The binding site on this bacterial DUF6924 domain-containing protein posed a problem of mixed chemistry. Aromatic side chains, which are usually best covered by nonpolar groups, lay among charged residues, asparagines and loop backbone, which need polar partners if buried. A 66-residue minibinder had to accommodate both. All structures and outcomes described here were predicted by computation, and none was measured.

Target sequence: MPVSTLPQTLNSLVLRTDFSDDAAWHAVCAASSAPSPEGFAAGLSFVSELRFAGLTIEEVMALAGSPRRSFVFVVDGVTVRDSEMPILVIDLLREPGRWFRVVPARMWSVENNLSLANMDFANFADNVDPDGTFRGFG

Starting binder sequence: MTPEERREYYEDLAGAAFGEAKVREFREMPPEEAAEVIRELLLLRLTPEAAEGVEDLVEAIVEALQ

Structure prediction before any mutation:
Amino acid sequence: MPVSTLPQTLNSLVLRTDFSDDAAWHAVCAASSAPSPEGFAAGLSFVSELRFAGLTIEEVMALAGSPRRSFVFVVDGVTVRDSEMPILVIDLLREPGRWFRVVPARMWSVENNLSLANMDFANFADNVDPDGTFRGFG
Amino acid sequence: MTPEERREYYEDLAGAAFGEAKVREFREMPPEEAAEVIRELLLLRLTPEAAEGVEDLVEAIVEALQ
């Protein structure tokens, strides 16, 4: 029985869980949706509702009821306090609860390839830098 | 950009757009065939405005992967 679920969205969900800094939130949204110079862009739906404040990964997973997504982006306290704005990415399909972080400049790569099912979550999660942040495959 | 910087840029871009497995496939096929496949894949990913310049991007990627 789904008591509460993540919102249905047209594009890939970006869920706000830290509400301490509106300016930082807006900066993350702008940076993550900005097209690359070549014109690649992430298809994102931003959700900023206080009922999601402070949710843990486990709690976000519990809200991922129906319809089931394969992944979700989360903007949390770590994202808003780090100048690189590392966005949390949570697997909901192959290895539920596995996570990594992605810098906004690479958001389009993660979003496009996961949403098109061109790559698995592990392809990104296995290629993060030592700090757990994906900055590209190179 | 220097020629080496340009090559590295487009190699990284191709990896980001298609993944290493696909890039490896492109390196192993004739450039003309790779161009055809890359064009099709780019048209699925680019904004409509960027798609108008797709041929320049195809050429840059194919050149970088040789």

In the starting model, the binder's first helix laid Tyr9, Leu13, Ala16 and Ala17 across target Glu38, Phe40 and Trp108, while its backbone hydrogen-bonded to target Ser109, Asn113 and Asn118. Binder Leu42 and Arg45 in the third helix also met Phe40, and the following loop ran past target Gly39. This design was the first running best.

## Variant 1

Thr47Val improved the modelled interface. Thr47, in the binder loop, had made a backbone-to-backbone hydrogen bond with target Gly39. Valine kept that bond and added side-chain contact with target Pro35 and Gly39. The two residues are similar in shape, so exchanging a hydroxyl for a methyl probably suited this nonpolar patch. Val47 was carried forward.

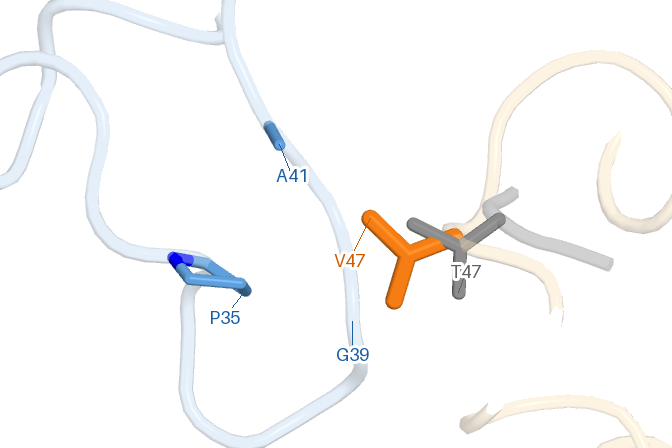
Thr47Val beside target Pro35, Gly39 and Ala41, with the old side chain in gray, the new one in orange and target residues in blue. The close-ups each come from a single predicted structure, whose polar contacts are dashed; the description keeps to bonds found in a majority of the models.

## Variant 2

With Arg45Gln, predicted affinity decreased sharply. Arg45 had rested against target Phe40 and Leu116, as the long hydrocarbon stem of arginine allows. The glutamine variant could not be placed reliably on the target, so its contacts offered no explanation. It was discarded.

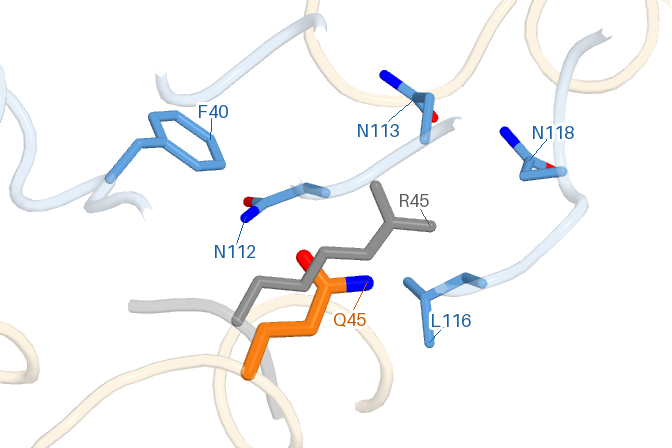
Arg45Gln, superposed on the earlier design's pose, near target Phe40, Asn112, Asn113, Leu116 and Asn118.

## Variant 3

Ala50Asp ranked far worse than the running best. Both residues at this loop position only grazed target Glu38 and Gly39, but with aspartate, binder Val47 lost its hydrogen bond and packing with Gly39. A carboxylate near acidic Glu38 may have pushed the loop away. Ala50 was retained.

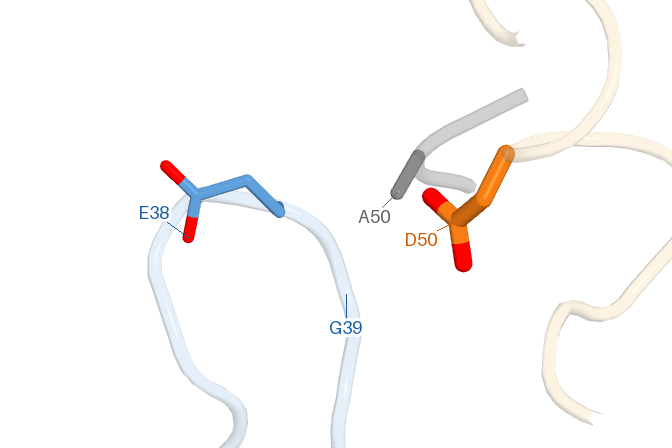
Ala50Asp next to target Glu38 and Gly39.

## Variant 4

Ala16Asp + Arg45Gln left computed binding about level. Asp16 preserved alanine's contact with target Trp108 and its backbone bonds to Ser109 and Asn113, adding a salt bridge to Arg106 and a hydrogen bond to the Phe137 backbone. Gln45 lay against target Phe40 and Leu116 and hydrogen-bonded to Asn112. The binder backbone gained a bond from Ala17 to Asn113 but lost that from Phe18 to Asn118.

Because Arg45Gln alone had fared so poorly, Asp16 appeared to compensate for it. Neither mutation was adopted from this variant.

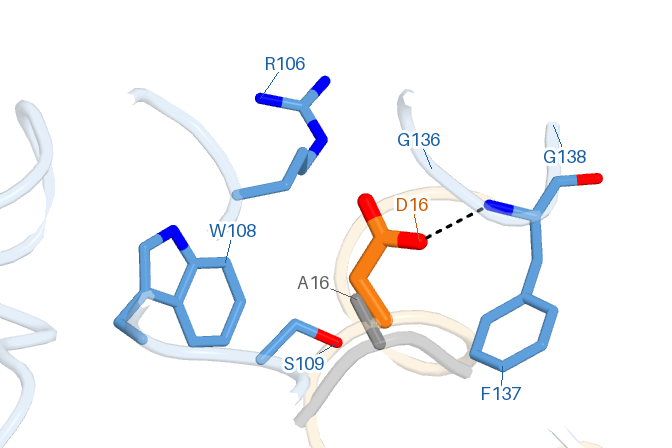
Ala16Asp among target Arg106, Trp108, Ser109 and Gly136 to Gly138.

## Variant 5

The modelled interface deteriorated greatly with Asp12Tyr + Arg45Tyr. Asp12, in the first helix, had formed a salt bridge with target Arg106 and a hydrogen bond to the Gly138 backbone. Tyr12 hydrogen-bonded to Arg106 and touched Gly136 and Phe137, but supplied no negative charge. Tyr45 still met target Phe40 and Leu116 and bonded to Asn118, which lost its bond to binder Phe18. Either mutation could have been responsible, and both were dropped.

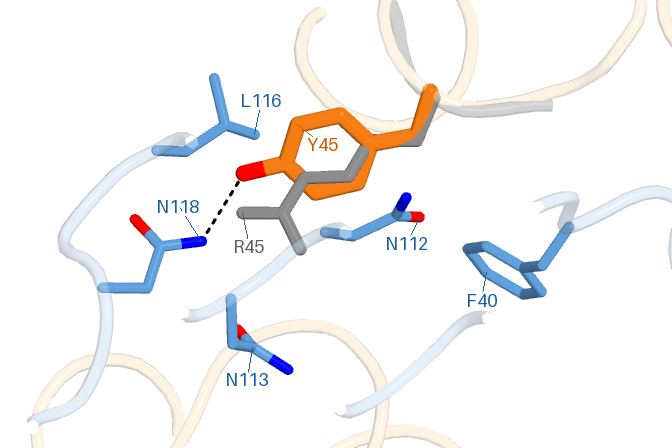
Arg45Tyr with target Phe40, Asn112, Asn113, Leu116 and Asn118.

## Variant 6

Computed binding went down with Arg45Glu. Glutamate maintained the contacts with target Phe40 and Leu116, yet the bond from the binder Phe18 backbone to target Asn118 disappeared. That loss had also accompanied Gln45 and Tyr45, suggesting that arginine helped to hold the neighbouring polar contact in place. Arg45 stayed.

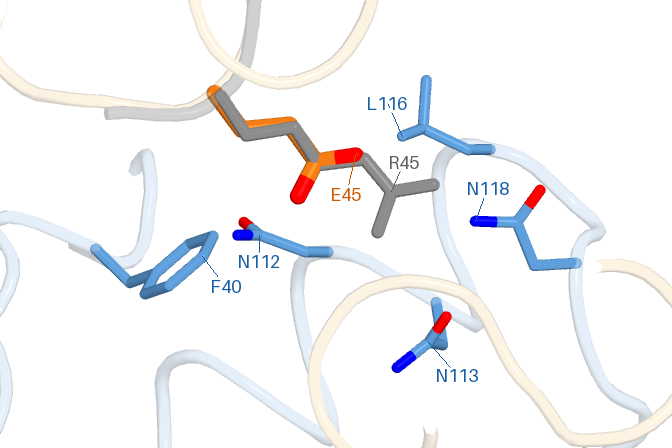
Arg45Glu with target Phe40, Asn112, Asn113, Leu116 and Asn118.

## Variant 7

Ala17Ser + Val47Tyr was expected to be a much weaker binder. Ala17 had sat against target Phe40 and Trp108, and Val47 against Pro35 and Gly39. No trustworthy binding arrangement emerged for the variant. A hydroxyl between aromatic rings or a bulky ring in the loop could each have been unfavourable, but the effects were not separated. Neither mutation was kept.

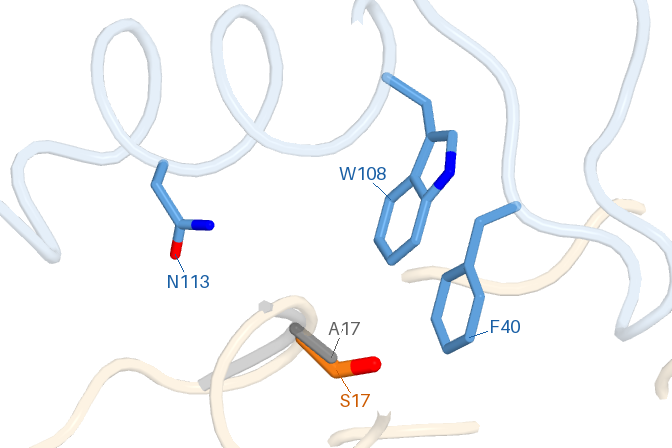
Ala17Ser facing target Phe40, Trp108 and Asn113.

## Variant 8

Leu13Phe + Leu42Arg caused a large decrease in predicted affinity. Leu13 had contacted target Glu38, Phe40 and Trp108, and Leu42 had helped to cover Phe40. The position of the mutated binder was too uncertain to interpret. Crowding by phenylalanine and partial burial of arginine's charge were both plausible causes. The leucines were retained.

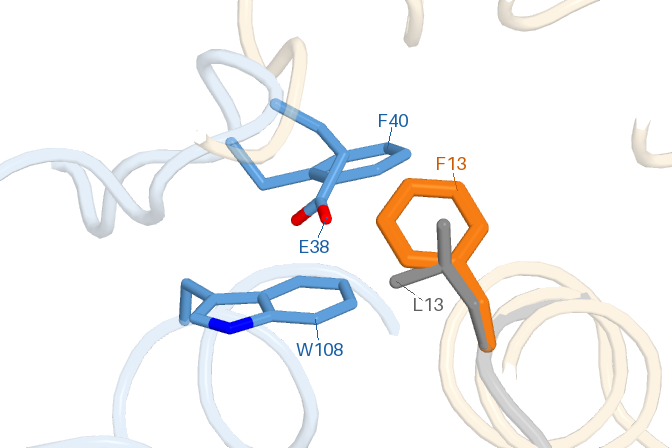
Leu13Phe, superposed on the earlier design's pose, with target Glu38, Phe40 and Trp108.

## Variant 9

Leu57Val ranked about the same as the running best. This fourth-helix position touched target Glu38 with either side chain, so the contact apparently tolerated a shorter aliphatic residue. Leu57 remained.

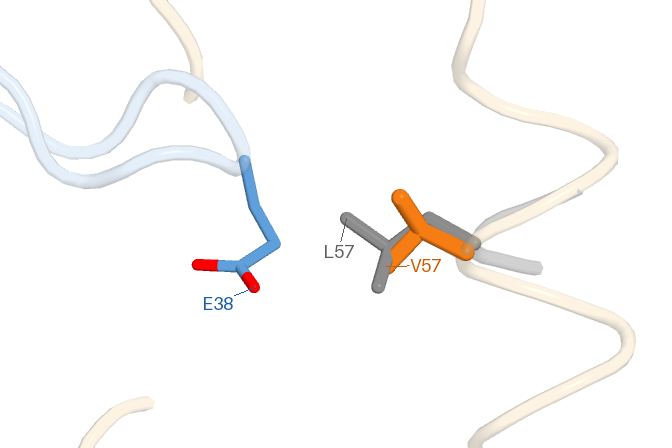
Leu57Val beside target Glu38.

## Variant 10

Predicted affinity increased with Glu25Arg. Neither residue at this second-helix position made a persistent contact with the target, but nearby binder Lys22 acquired a hydrogen bond to target Asn118. Reversing the charge may have freed Lys22 from attraction to Glu25, although the contacts did not establish a mechanism. Arg25 joined Val47 in the running best.

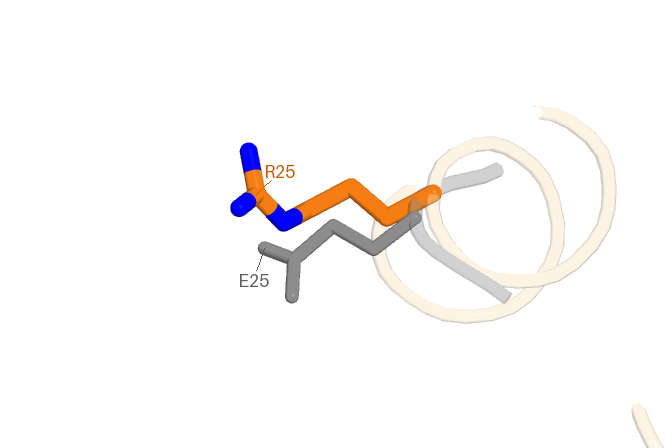
Glu25Arg, with no target residue close enough to be drawn.

## Variant 11

Val47Asn made the modelled interface deteriorate markedly. Asparagine only brushed target Gly39, giving up both the contact with Pro35 and the backbone hydrogen bond. Threonine had held that bond, so a β-branched side chain may have helped to shape the loop, with the nonpolar valine fitting best. Val47 was kept.

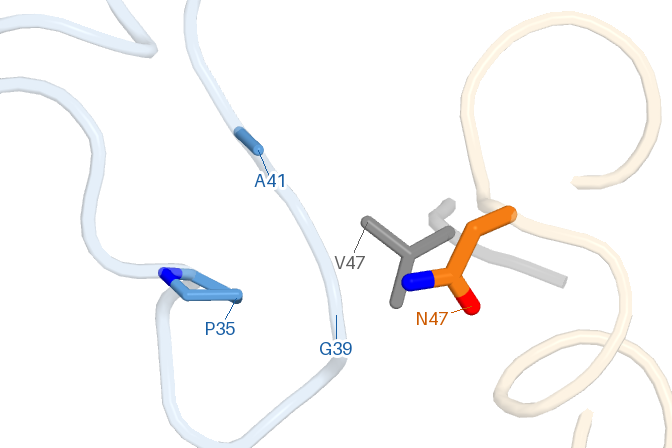
Val47Asn beside target Pro35, Gly39 and Ala41.

## Variant 12

Gly15Arg + Ala16Asp was expected to be a stronger binder. Gly15 had scarcely reached target Phe137, whereas Arg15 lay against it. Asp16 again added a salt bridge to target Arg106 and a hydrogen bond to the Phe137 backbone, while keeping alanine's contacts. Binder Arg45 and the Ala17 backbone each gained a bond to target Asn113.

Variant 4 supported a contribution from Asp16, but the share due to Arg15 was not isolated. Both mutations entered the running best.

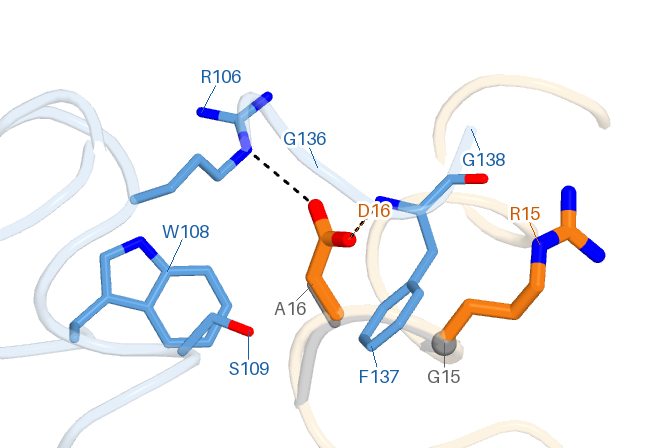
Gly15Arg + Ala16Asp with target Arg106, Trp108, Ser109 and Gly136 to Gly138.

## Variant 13

With Leu46Tyr, computed binding went down steeply. Leu46, in the binder loop, had fitted against target Gly39 and Phe40, whereas tyrosine made only marginal contact with them. The larger, rigid ring probably could not occupy the same space. The mutation was discarded.

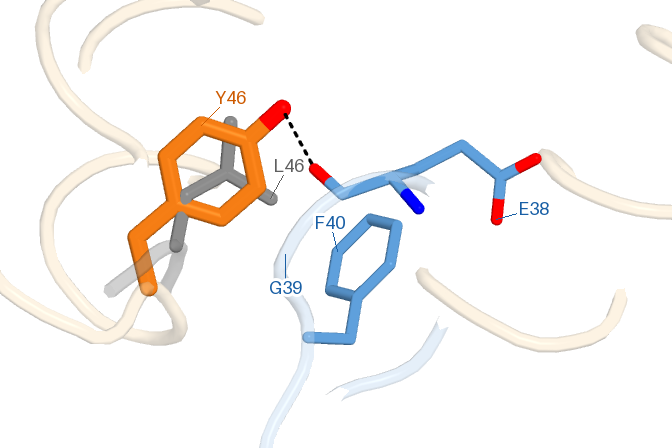
Leu46Tyr near target Glu38, Gly39 and Phe40.

## Variant 14

Asp16Ala + Val47Thr, which restored the starting residues at both positions, ranked worse. Ala16 lacked the salt bridge to target Arg106 and the bond to the Phe137 backbone. Thr47 kept its backbone bond to target Gly39 but lost the packing against Pro35 and Gly39. New contacts from binder Ala50 to Gly39 and from Leu57 to Phe40 evidently did not compensate. The result agreed with earlier variants without apportioning the loss, and Asp16 and Val47 stayed.

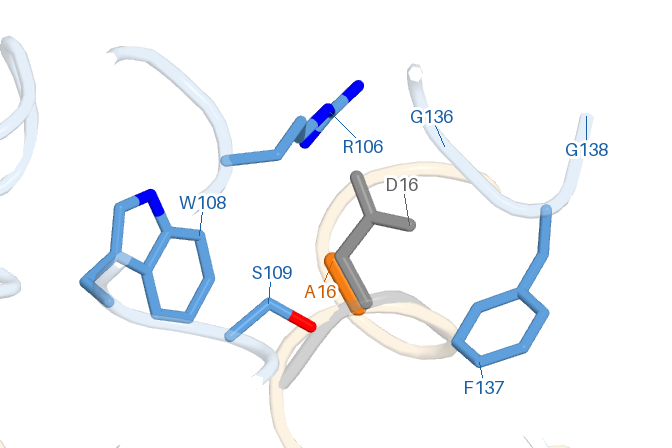
Asp16Ala among target Arg106, Trp108, Ser109 and Gly136 to Gly138.

## Variant 15

Predicted affinity decreased substantially with Leu46Phe. Like leucine, phenylalanine contacted target Gly39 and Phe40, but adjacent binder Val47 lost its packing against Pro35 and Gly39 along with its backbone bond. Both aromatic replacements had now fared badly, pointing to ring size or shape rather than the tyrosine hydroxyl. Leu46 was retained.

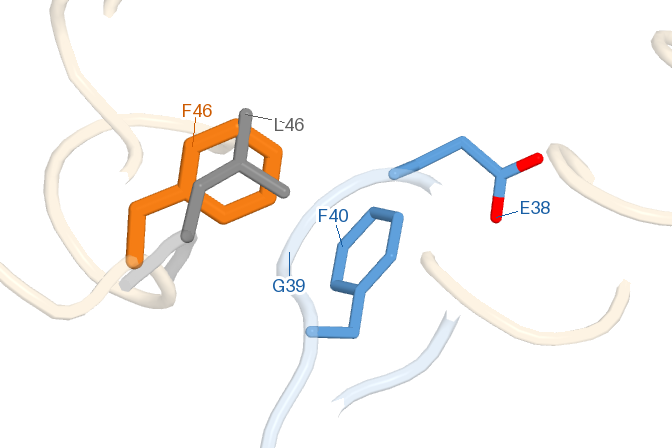
Leu46Phe near target Glu38, Gly39 and Phe40.

## Variant 16

Asp16Tyr + Arg45Tyr ranked far below the running best. Tyr16 spread over target Arg106, Trp108, Gly136 and Phe137 and kept aspartate's hydrogen bonds, but the salt bridge to Arg106 became a hydrogen bond. Tyr45 still met target Phe40, added contact with Leu116 and bonded to Asn118 instead of Asn113. The backbone bonds from binder Ala17 to Asn113 and Phe18 to Asn118 were lost. Broader packing apparently did not offset these polar losses, and neither mutation was adopted.

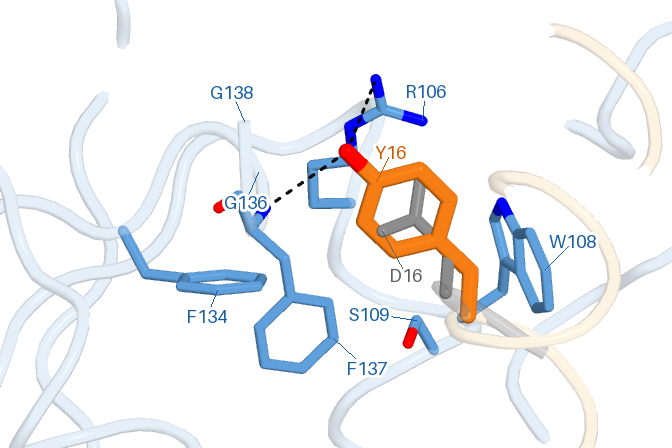
Asp16Tyr with target Arg106, Trp108, Ser109, Phe134 and Gly136 to Gly138.

## Variant 17

Asp16Tyr alone was also expected to be a far weaker binder. Tyrosine again covered more of the target and hydrogen-bonded to Arg106, but the salt bridge, the bond to the Phe137 backbone and the bond from binder Ala17 to Asn113 were all absent. Since uncharged alanine had been tolerated here, bulk probably added to the cost of losing the charge. Asp16 was kept.

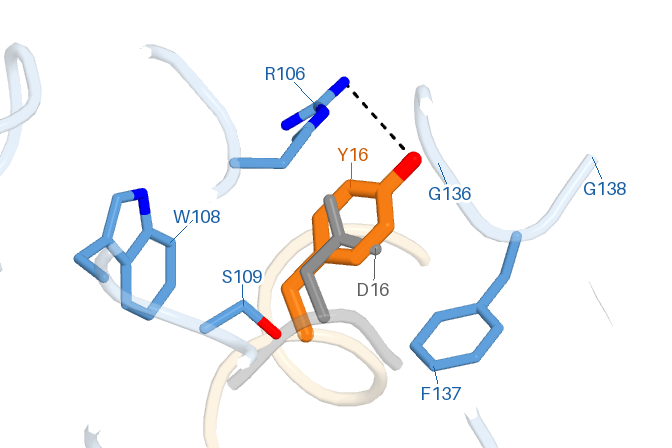
Asp16Tyr with target Arg106, Trp108, Ser109 and Gly136 to Gly138.

## The overall best design

The best design was variant 12, which carried Gly15Arg + Ala16Asp + Glu25Arg + Thr47Val. It ranked far better than the starting design, and its interface was predicted with confidence.

Final binder sequence: MTPEERREYYEDLARDAFGEAKVRRFREMPPEEAAEVIRELLLLRLVPEAAEGVEDLVEAIVEALQ

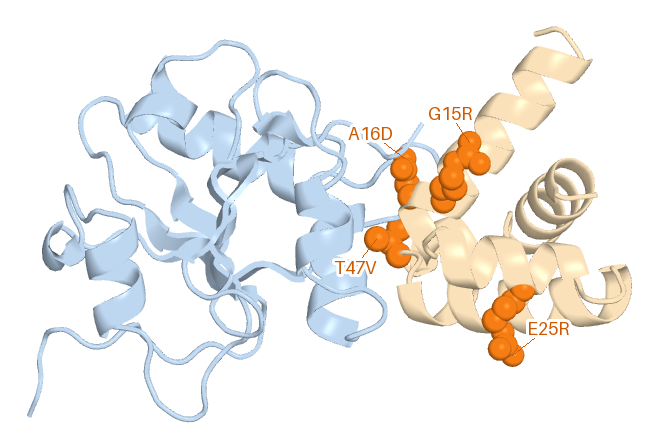
The final complex, with the target in pale blue, the binder in pale orange and side chains that differ from the start as orange spheres.

## What the predictions favoured

The predictions favoured compact nonpolar side chains around target Phe40 and Trp108, supplied by binder Leu13, Ala17, Leu42 and Leu46, although the first three were changed only in paired mutations. Beside target Pro35 and Gly39, they favoured valine at binder position 47, with its backbone hydrogen bond intact.

At the polar rim, they favoured aspartate at binder position 16, facing target Arg106, and arginine at position 45, lying against Phe40 and bonding to Asn113. Arg25 helped without touching the target, possibly through Lys22 and target Asn118. Arg15 covered target Phe137, but its separate value remained unknown.

The changes to avoid, by these predictions, were aromatic rings at binder position 46, tyrosine at 16, asparagine at 47, aspartate at 50 near target Glu38, and replacement of Arg45. Additional packing was a poor trade when it cost the salt bridge to Arg106 or the binder backbone's hydrogen bonds to the target.